# Side-chain swaps in a minibinder against a phosphodiesterase

Our target was a glycerophosphodiester phosphodiesterase from Immundisolibacter sp.

Target sequence: MLRIAHRGASAIAPENTLLAIERAIALGAAWVEVDVQACADGLVVIHDDTLERTTDGHGPVARQTLATLRALDAGGGQRIPLPQEVLALCRGRCAVNLELKGPGVAPRLLPLLRDALAGGWPADALLCSSFDWRQLETLRSALPGLPLGVLCEQVDAATVVMSRQLEARVIACALEHADAAAVAAAHGAGCAP

Starting minibinder: HGGYKILSREVSYDPDDPEGKIKIITYIVLDLETNEVYRIDVIIDRKRNMLIIIIKKLFKLNQ

Predicted complex (target, then binder):
């Protein structure tokens, strides 16, 4: 059964923080989903491309250094996490879905994923997902066995083609855009080489 | 159609969801061209308003 904590236990702790993730694990989450973005010199875990909604900072995430971002308050004295901190917290405790948001994530995420897999993370407990299918292609090319999730607004022919091409483990969209034809098409994507 | 055979189909609900808002349709399918067997879970999640399809390769049939 899939019990997924989106951005951690965001109802009881600041979203996309280590506290929110710890709370989700304590509540029995099977999977934790977090959002990964690139900044000027690294990767951080944050949903918006700007800082104002969830932190005491201002402006675009992409223009900030890690040092600047790590000094910010992401709610209740929590810091903006690094993806490797999320992986370390969850290892042996729950599965992780890393959603790639915004450009430039995949190339910087690859070394972290290689280190996690070499360190014994089960591949079946990792998922990388994105609306940016080109970044998923980058990950597939470098890591043939990595589980990937194709995110879309609706499941259409392009979704099916990309999912087959990537050998995707997951396809997800909003329910109001789903229909019987889209479900059948996605069903066929899982069966075709 | 795609050259596959549905081996089984099962409908279930999340036991931790007493309102029945998360419906799961689980298929086991055989790809007739590759002899690969897959599990496909189609999750209709009305709590999060999401359609989620999970695809897992189980094994390949030997000749």

Every structure and outcome here was predicted by computation, and none was measured.

## Trial 1: Ile44Met/Leu51Phe/Ile55Asn

We began with three binder swaps. Ile44 lay against target Leu175, Leu51 against Cys173 and Ala178, and Ile55 against Arg169 and Gly190. Where Ile44Met/Leu51Phe/Ile55Asn was made, predicted affinity fell sharply. The binder could no longer be placed reliably, so no single swap could be blamed, and the starting design remained our baseline.

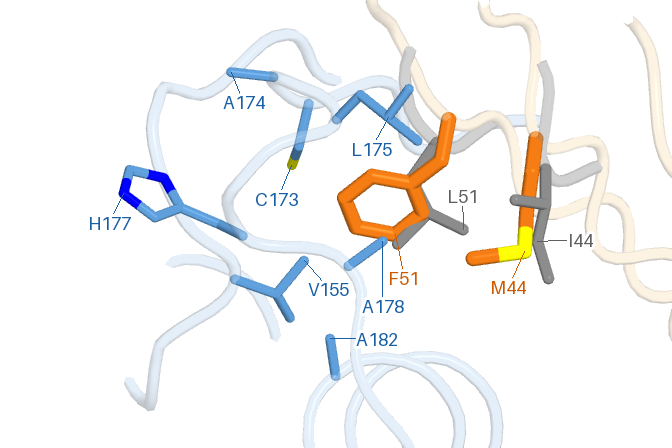
Leu51Phe and Ile44Met near target Cys173, Leu175 and Ala178, with old side chains gray, new ones orange and target residues blue. Only one of the repeated predictions is pictured each time, with dashes for its possible hydrogen bonds; the description keeps to bonds found in a majority of the models.

## Trial 2: Asp16Asn/Tyr38Trp/Asn49Gly

Binder Asp16 formed a salt bridge with target Arg3, Tyr38 grazed Gly190, and Asn49 hydrogen-bonded to Glu176 and the Leu175 backbone. Now, when it came to these swaps, predicted binding got better, giving us a new baseline. Asn16 and Trp38 had no lasting contacts, while Gly49 kept the backbone bond. Glycine's flexibility may have eased strand pairing, though that swap was never isolated.

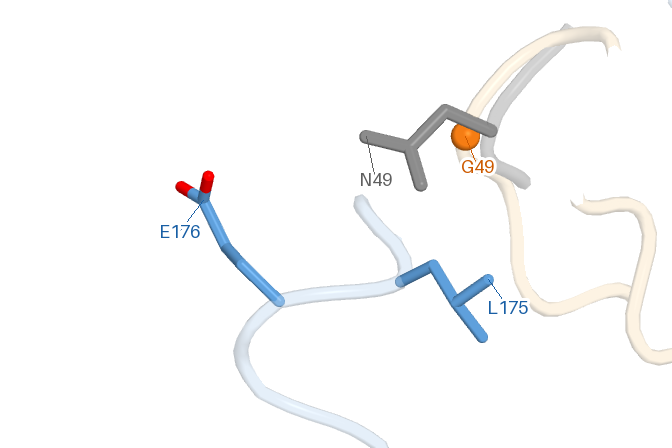
Asn49Gly beside target Leu175 and Glu176.

## Trial 3: Ile6Thr/Gly49Asn/Met50Ser

Binder Ile6 touched target Cys191, Gly49 bonded to Leu175, and Met50 covered Cys173. The trio was evaluated for its effect on binding, and the computed call was strongly unfavorable. Asn49 regained Glu176, but Thr6 lost contact and Ser50 only skimmed the surface. Lost hydrophobic packing probably outweighed the recovered hydrogen bond.

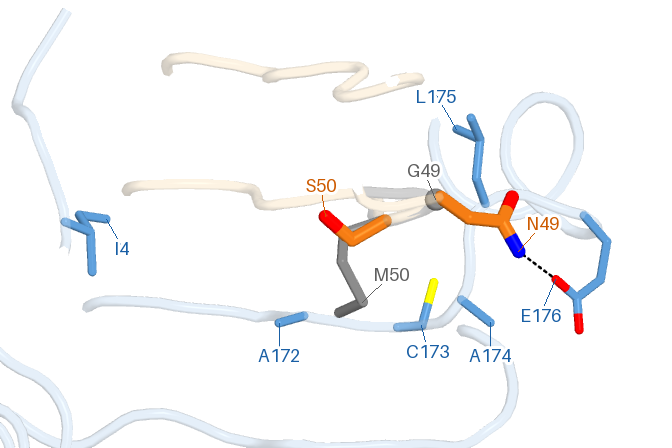
Gly49Asn and Met50Ser near target Cys173, Leu175 and Glu176.

## Trial 4: Ile53Gln

Binder Ile53, on strand 4, rested against target Ile171 and Ala186. Modelled binding after Ile53Gln deteriorated. Glutamine kept the backbone bond to Ile171, but its side chain met target Val183 instead, and the binder shifted. A polar amide seemed poorly suited to this greasy patch.

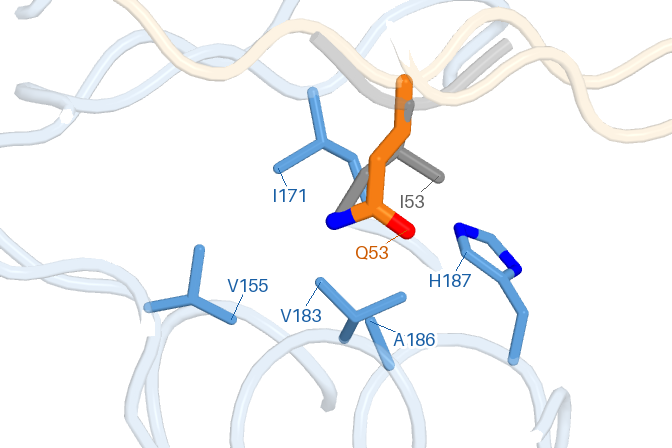
Ile53Gln among target Ile171, Val183 and Ala186.

## Trial 5: Val29Thr

Binder Val29, on strand 2, had no consistent partner. The Val29Thr variant's predicted grip was tighter than before, and it became the baseline. Threonine touched target His187 and hydrogen-bonded to it, while binder Tyr4 also settled against that histidine. Since valine and threonine have nearly the same shape, the hydroxyl was the likely benefit.

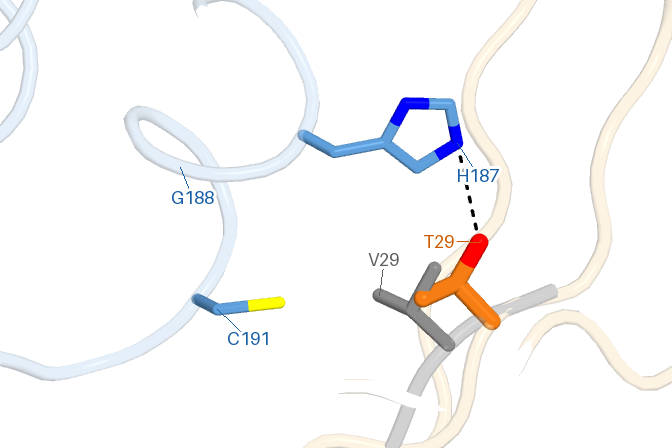
Val29Thr beside target His187 and Cys191.

## Trial 6: Leu51Ile

Back on strand 4, binder Leu51 paired with the target's Cys173 backbone and nestled against Cys173 and Ala178. Where Leu51Ile was made, computed affinity dropped steeply. Isoleucine kept those contacts and added target Leu175, yet binder Tyr27, Asp31 and Met50 each lost an interaction. Branching closer to the backbone may have disturbed how the whole binder sat.

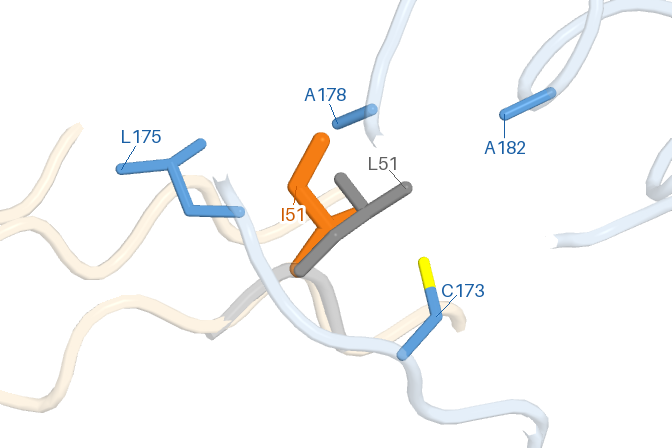
Leu51Ile among target Cys173, Leu175 and Ala178.

## Trial 7: His1Ser

At the binder's tip, His1 just brushed target Pro193. When it came to His1Ser, predicted binding stayed about where it was, and the swap was left behind. Serine made no stable contact, suggesting that this end contributed little.

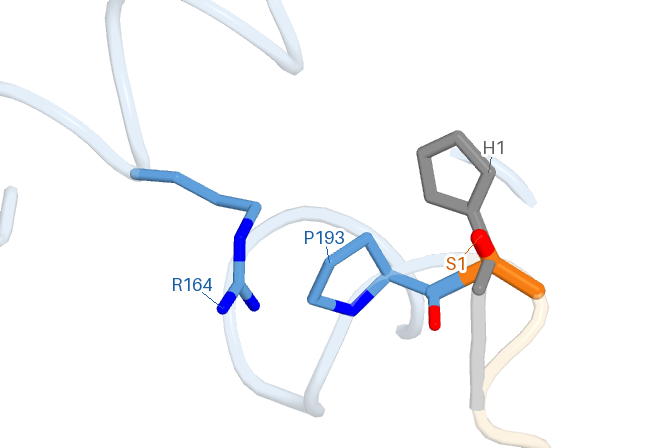
His1Ser near target Arg164 and Pro193.

## Trial 8: Ile55Phe

Binder Ile55 touched target Ile171 and paired with the Arg169 backbone. Ile55Phe was evaluated, and the predicted effect on binding was neutral, so the baseline stood. The ring reached further, to target Ala186, Ala189 and Gly190, but binder Thr29 lost its hold on His187. The gains and losses plausibly cancelled.

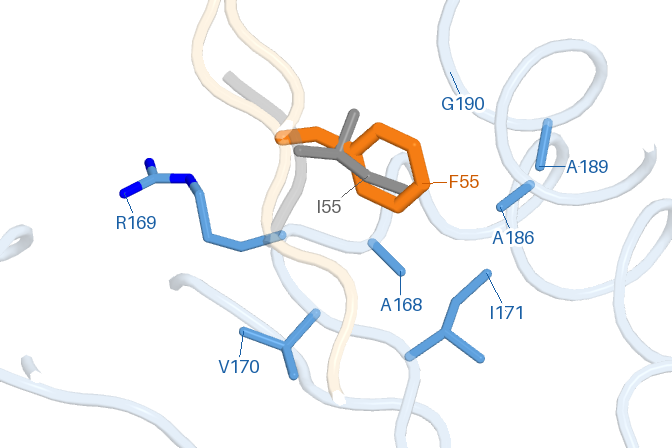
Ile55Phe near target Ile171, Ala186, Ala189 and Gly190.

## Trial 9: Thr29Ser/Trp38Phe/Lys56Asp

Binder Thr29 engaged target His187, Trp38 lay on Gly190, and Lys56 had no regular partner. Predicted binding after these swaps improved, and all three were carried forward. Ser29 kept the hydrogen bond, Phe38 spread over target His187, Gly190 and Cys191, and Asp56 stayed unengaged. The smaller ring may have fitted the helix end better, though we could not separate its share.

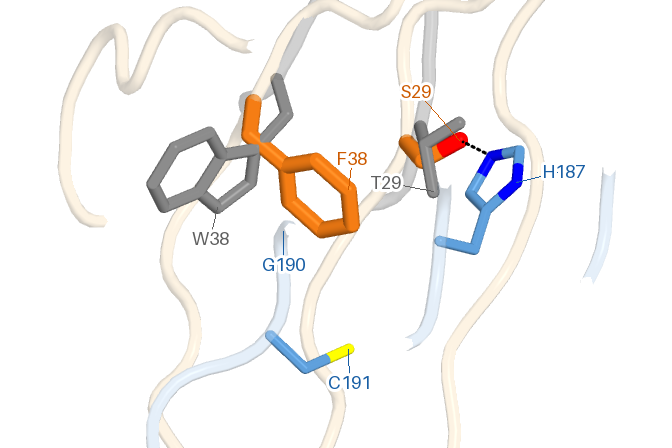
Trp38Phe and Thr29Ser around target His187, Gly190 and Cys191.

## Trial 10: Ser29Thr/Ile40Phe/Asn62His

Binder Ser29 bonded to target His187, Ile40 touched Ala186, and Asn62 made no sustained contact. This variant's modelled grip was no tighter or looser than before, and it was set aside. Thr29 and Phe40 both pressed on His187, with Phe40 also reaching target Gly190 and Cys191, while His62 stayed free. Binder Phe38 lost His187, so neighbors may simply have traded places.

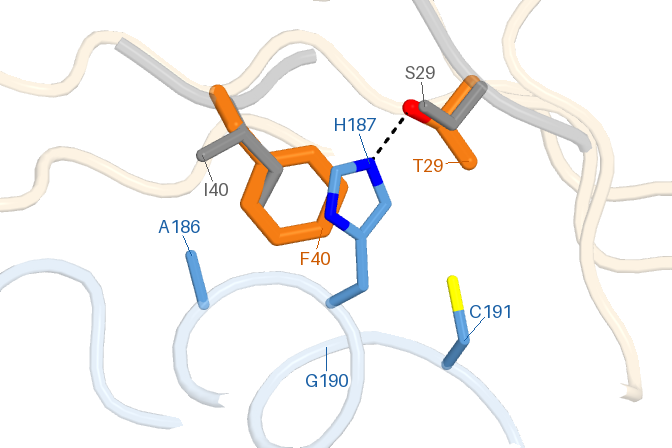
Ile40Phe and Ser29Thr near target Ala186 and His187.

## Trial 11: Ser29Thr/Glu36Phe/Ile40Phe

Again binder Ser29 started on target His187 and Ile40 on Ala186, while Glu36 had no dependable contact. Where these three swaps were made, predicted affinity was preserved, and the baseline held. Phe36 found no partner, and Thr29 and Phe40 repeated their previous contacts. Binder Phe38 again lost His187, consistent with the same trade.

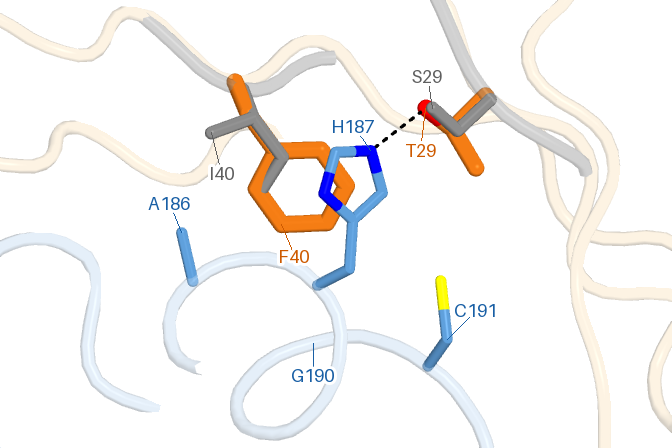
Ile40Phe and Ser29Thr beside target His187, Gly190 and Cys191.

## Trial 12: Arg48Lys/Met50Ile/Ile52Phe

Binder Arg48 bonded to the target's Ile4 backbone and leaned on His6, Met50 covered Cys173, and Ile52 skimmed Val170 through Ala172. Now, with these swaps, computed binding got worse. Phe52 gained packing against target Ile4 and Ala172, but Lys48 lost His6 and Ile50 scarcely reached Cys173. The reach of arginine and methionine may have mattered more than the added ring.

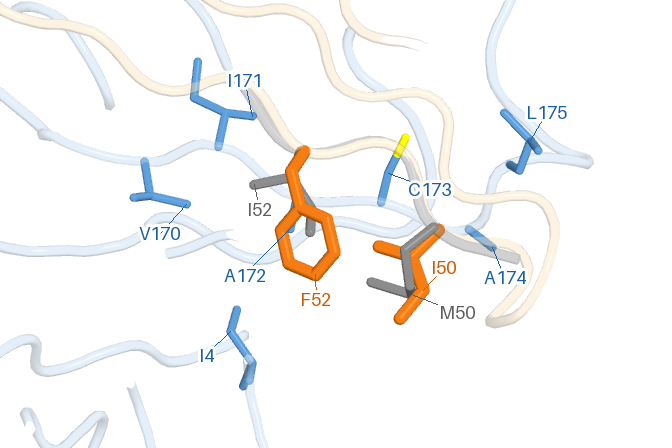
Met50Ile and Ile52Phe near target Ile4, Ala172 and Cys173.

## Trial 13: Ile24Val/Arg48Asn/Ile55Thr

Binder Ile24 had no persistent contact, Arg48 held target Ile4 and His6, and Ile55 touched Ile171 and Ala189. This set was evaluated, and the prediction for binding was unfavorable. Val24 remained free, Asn48 merely grazed His6, and Thr55 kept only its backbone bond to target Arg169. The shorter polar side chains probably left useful surface uncovered.

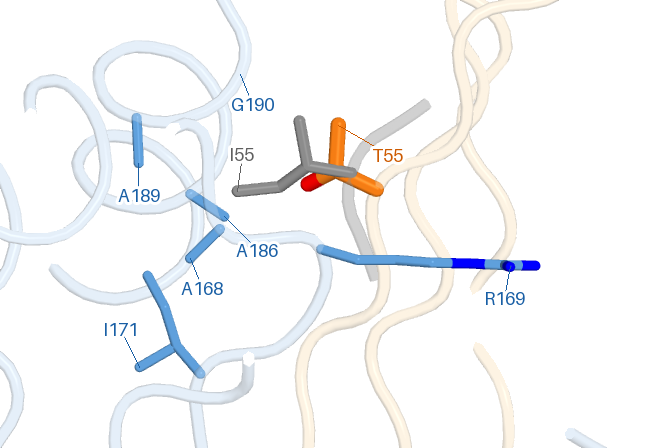
Ile55Thr near target Arg169, Ile171 and Ala189.

## Trial 14: Lys5Arg/Ile40Phe/Asn62His

Of these three binder residues, only Ile40 had a firm contact, with target Ala186. Predicted binding after the swaps improved, and they joined the baseline. Phe40 covered Ala186 and His187, this time with binder Phe38 still on that histidine, while Arg5 and His62 stayed unengaged. Having Ser29 rather than threonine perhaps left room for both rings, though Arg5 could also have contributed.

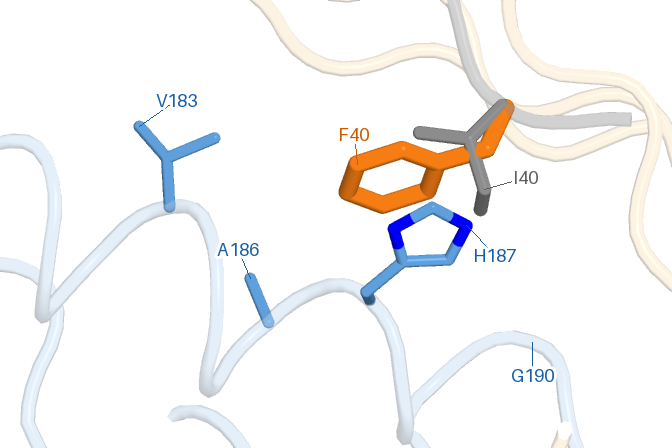
Ile40Phe beside target Val183, Ala186 and His187.

## Trial 15: Ser29Gln

Binder Ser29 still hydrogen-bonded to target His187. The Ser29Gln variant's expected grip was looser than before. Glutamine kept that bond, added another to the histidine's backbone and lay against it, but binder Phe38 lost His187, and Tyr4 lost target Gly188. The longer side chain apparently crowded its neighbors.

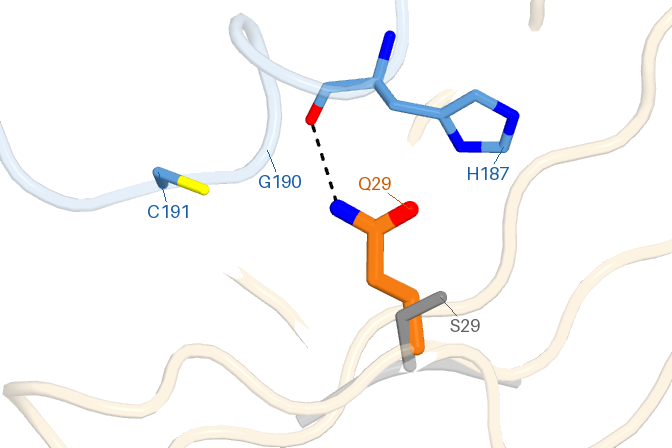
Ser29Gln near target His187, Gly190 and Cys191.

## Trial 16: Tyr4Arg

On strand 1, binder Tyr4 bonded to the target's Ala184 backbone and covered His187, Gly188 and Cys191. Where Tyr4Arg was made, predicted affinity declined. Arginine gave up those contacts and sat near target Arg164, and binder Asp31 lost its hold on Cys191 and Ala192. Lost ring packing and repulsion between positive charges were both likely causes.

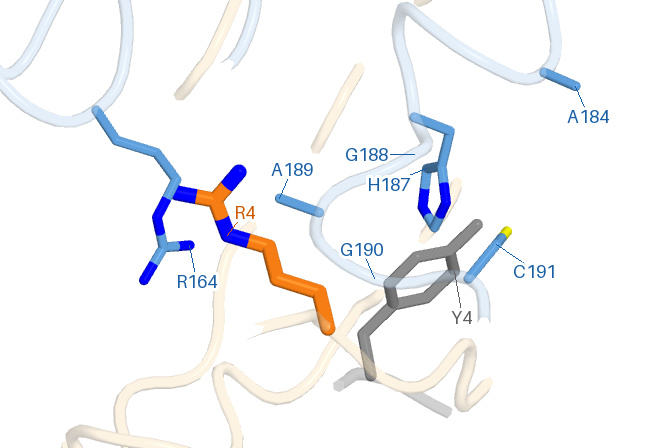
Tyr4Arg near target Arg164, Ala184 and His187.

## The resulting design and what the target wanted

The best design came from trial 14 and was predicted to bind far better than the start. It carried Lys5Arg/Asp16Asn/Val29Ser/Tyr38Phe/Ile40Phe/Asn49Gly/Lys56Asp/Asn62His.

Final sequence: HGGYRILSREVSYDPNDPEGKIKIITYISLDLETNEVFRFDVIIDRKRGMLIIIIDKLFKLHQ

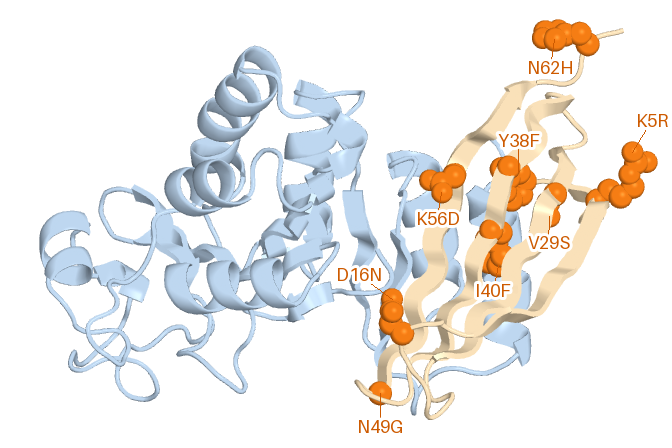
The final complex, with the target pale blue, the binder pale orange and side chains differing from the start as orange spheres.

So, what did the predictions favor? First, they favored binder strand 4 pairing with the target backbone from Arg169 to Leu175, supported by hydrophobic side chains: Met50, Leu51, Ile53, and isoleucine or phenylalanine at 55. Alongside these, binder Arg48 bonded to target Ile4, and Asp56 ended up in a salt bridge with Arg169.

Second, they favored surrounding target His187 with the binder's aromatic Tyr4, Tyr27, Phe38 and Phe40, plus a small hydroxyl side chain at 29. The two phenylalanines, like Gly49 and Asp56, arrived with other swaps, so their individual worth remained uncertain.

The changes to avoid, by these predictions, were isoleucine at binder position 51, glutamine at 29 or 53, and arginine at 4. Less certainly, the combined swaps also argued against phenylalanine at 51 and short polar residues at 48, 50 or 55.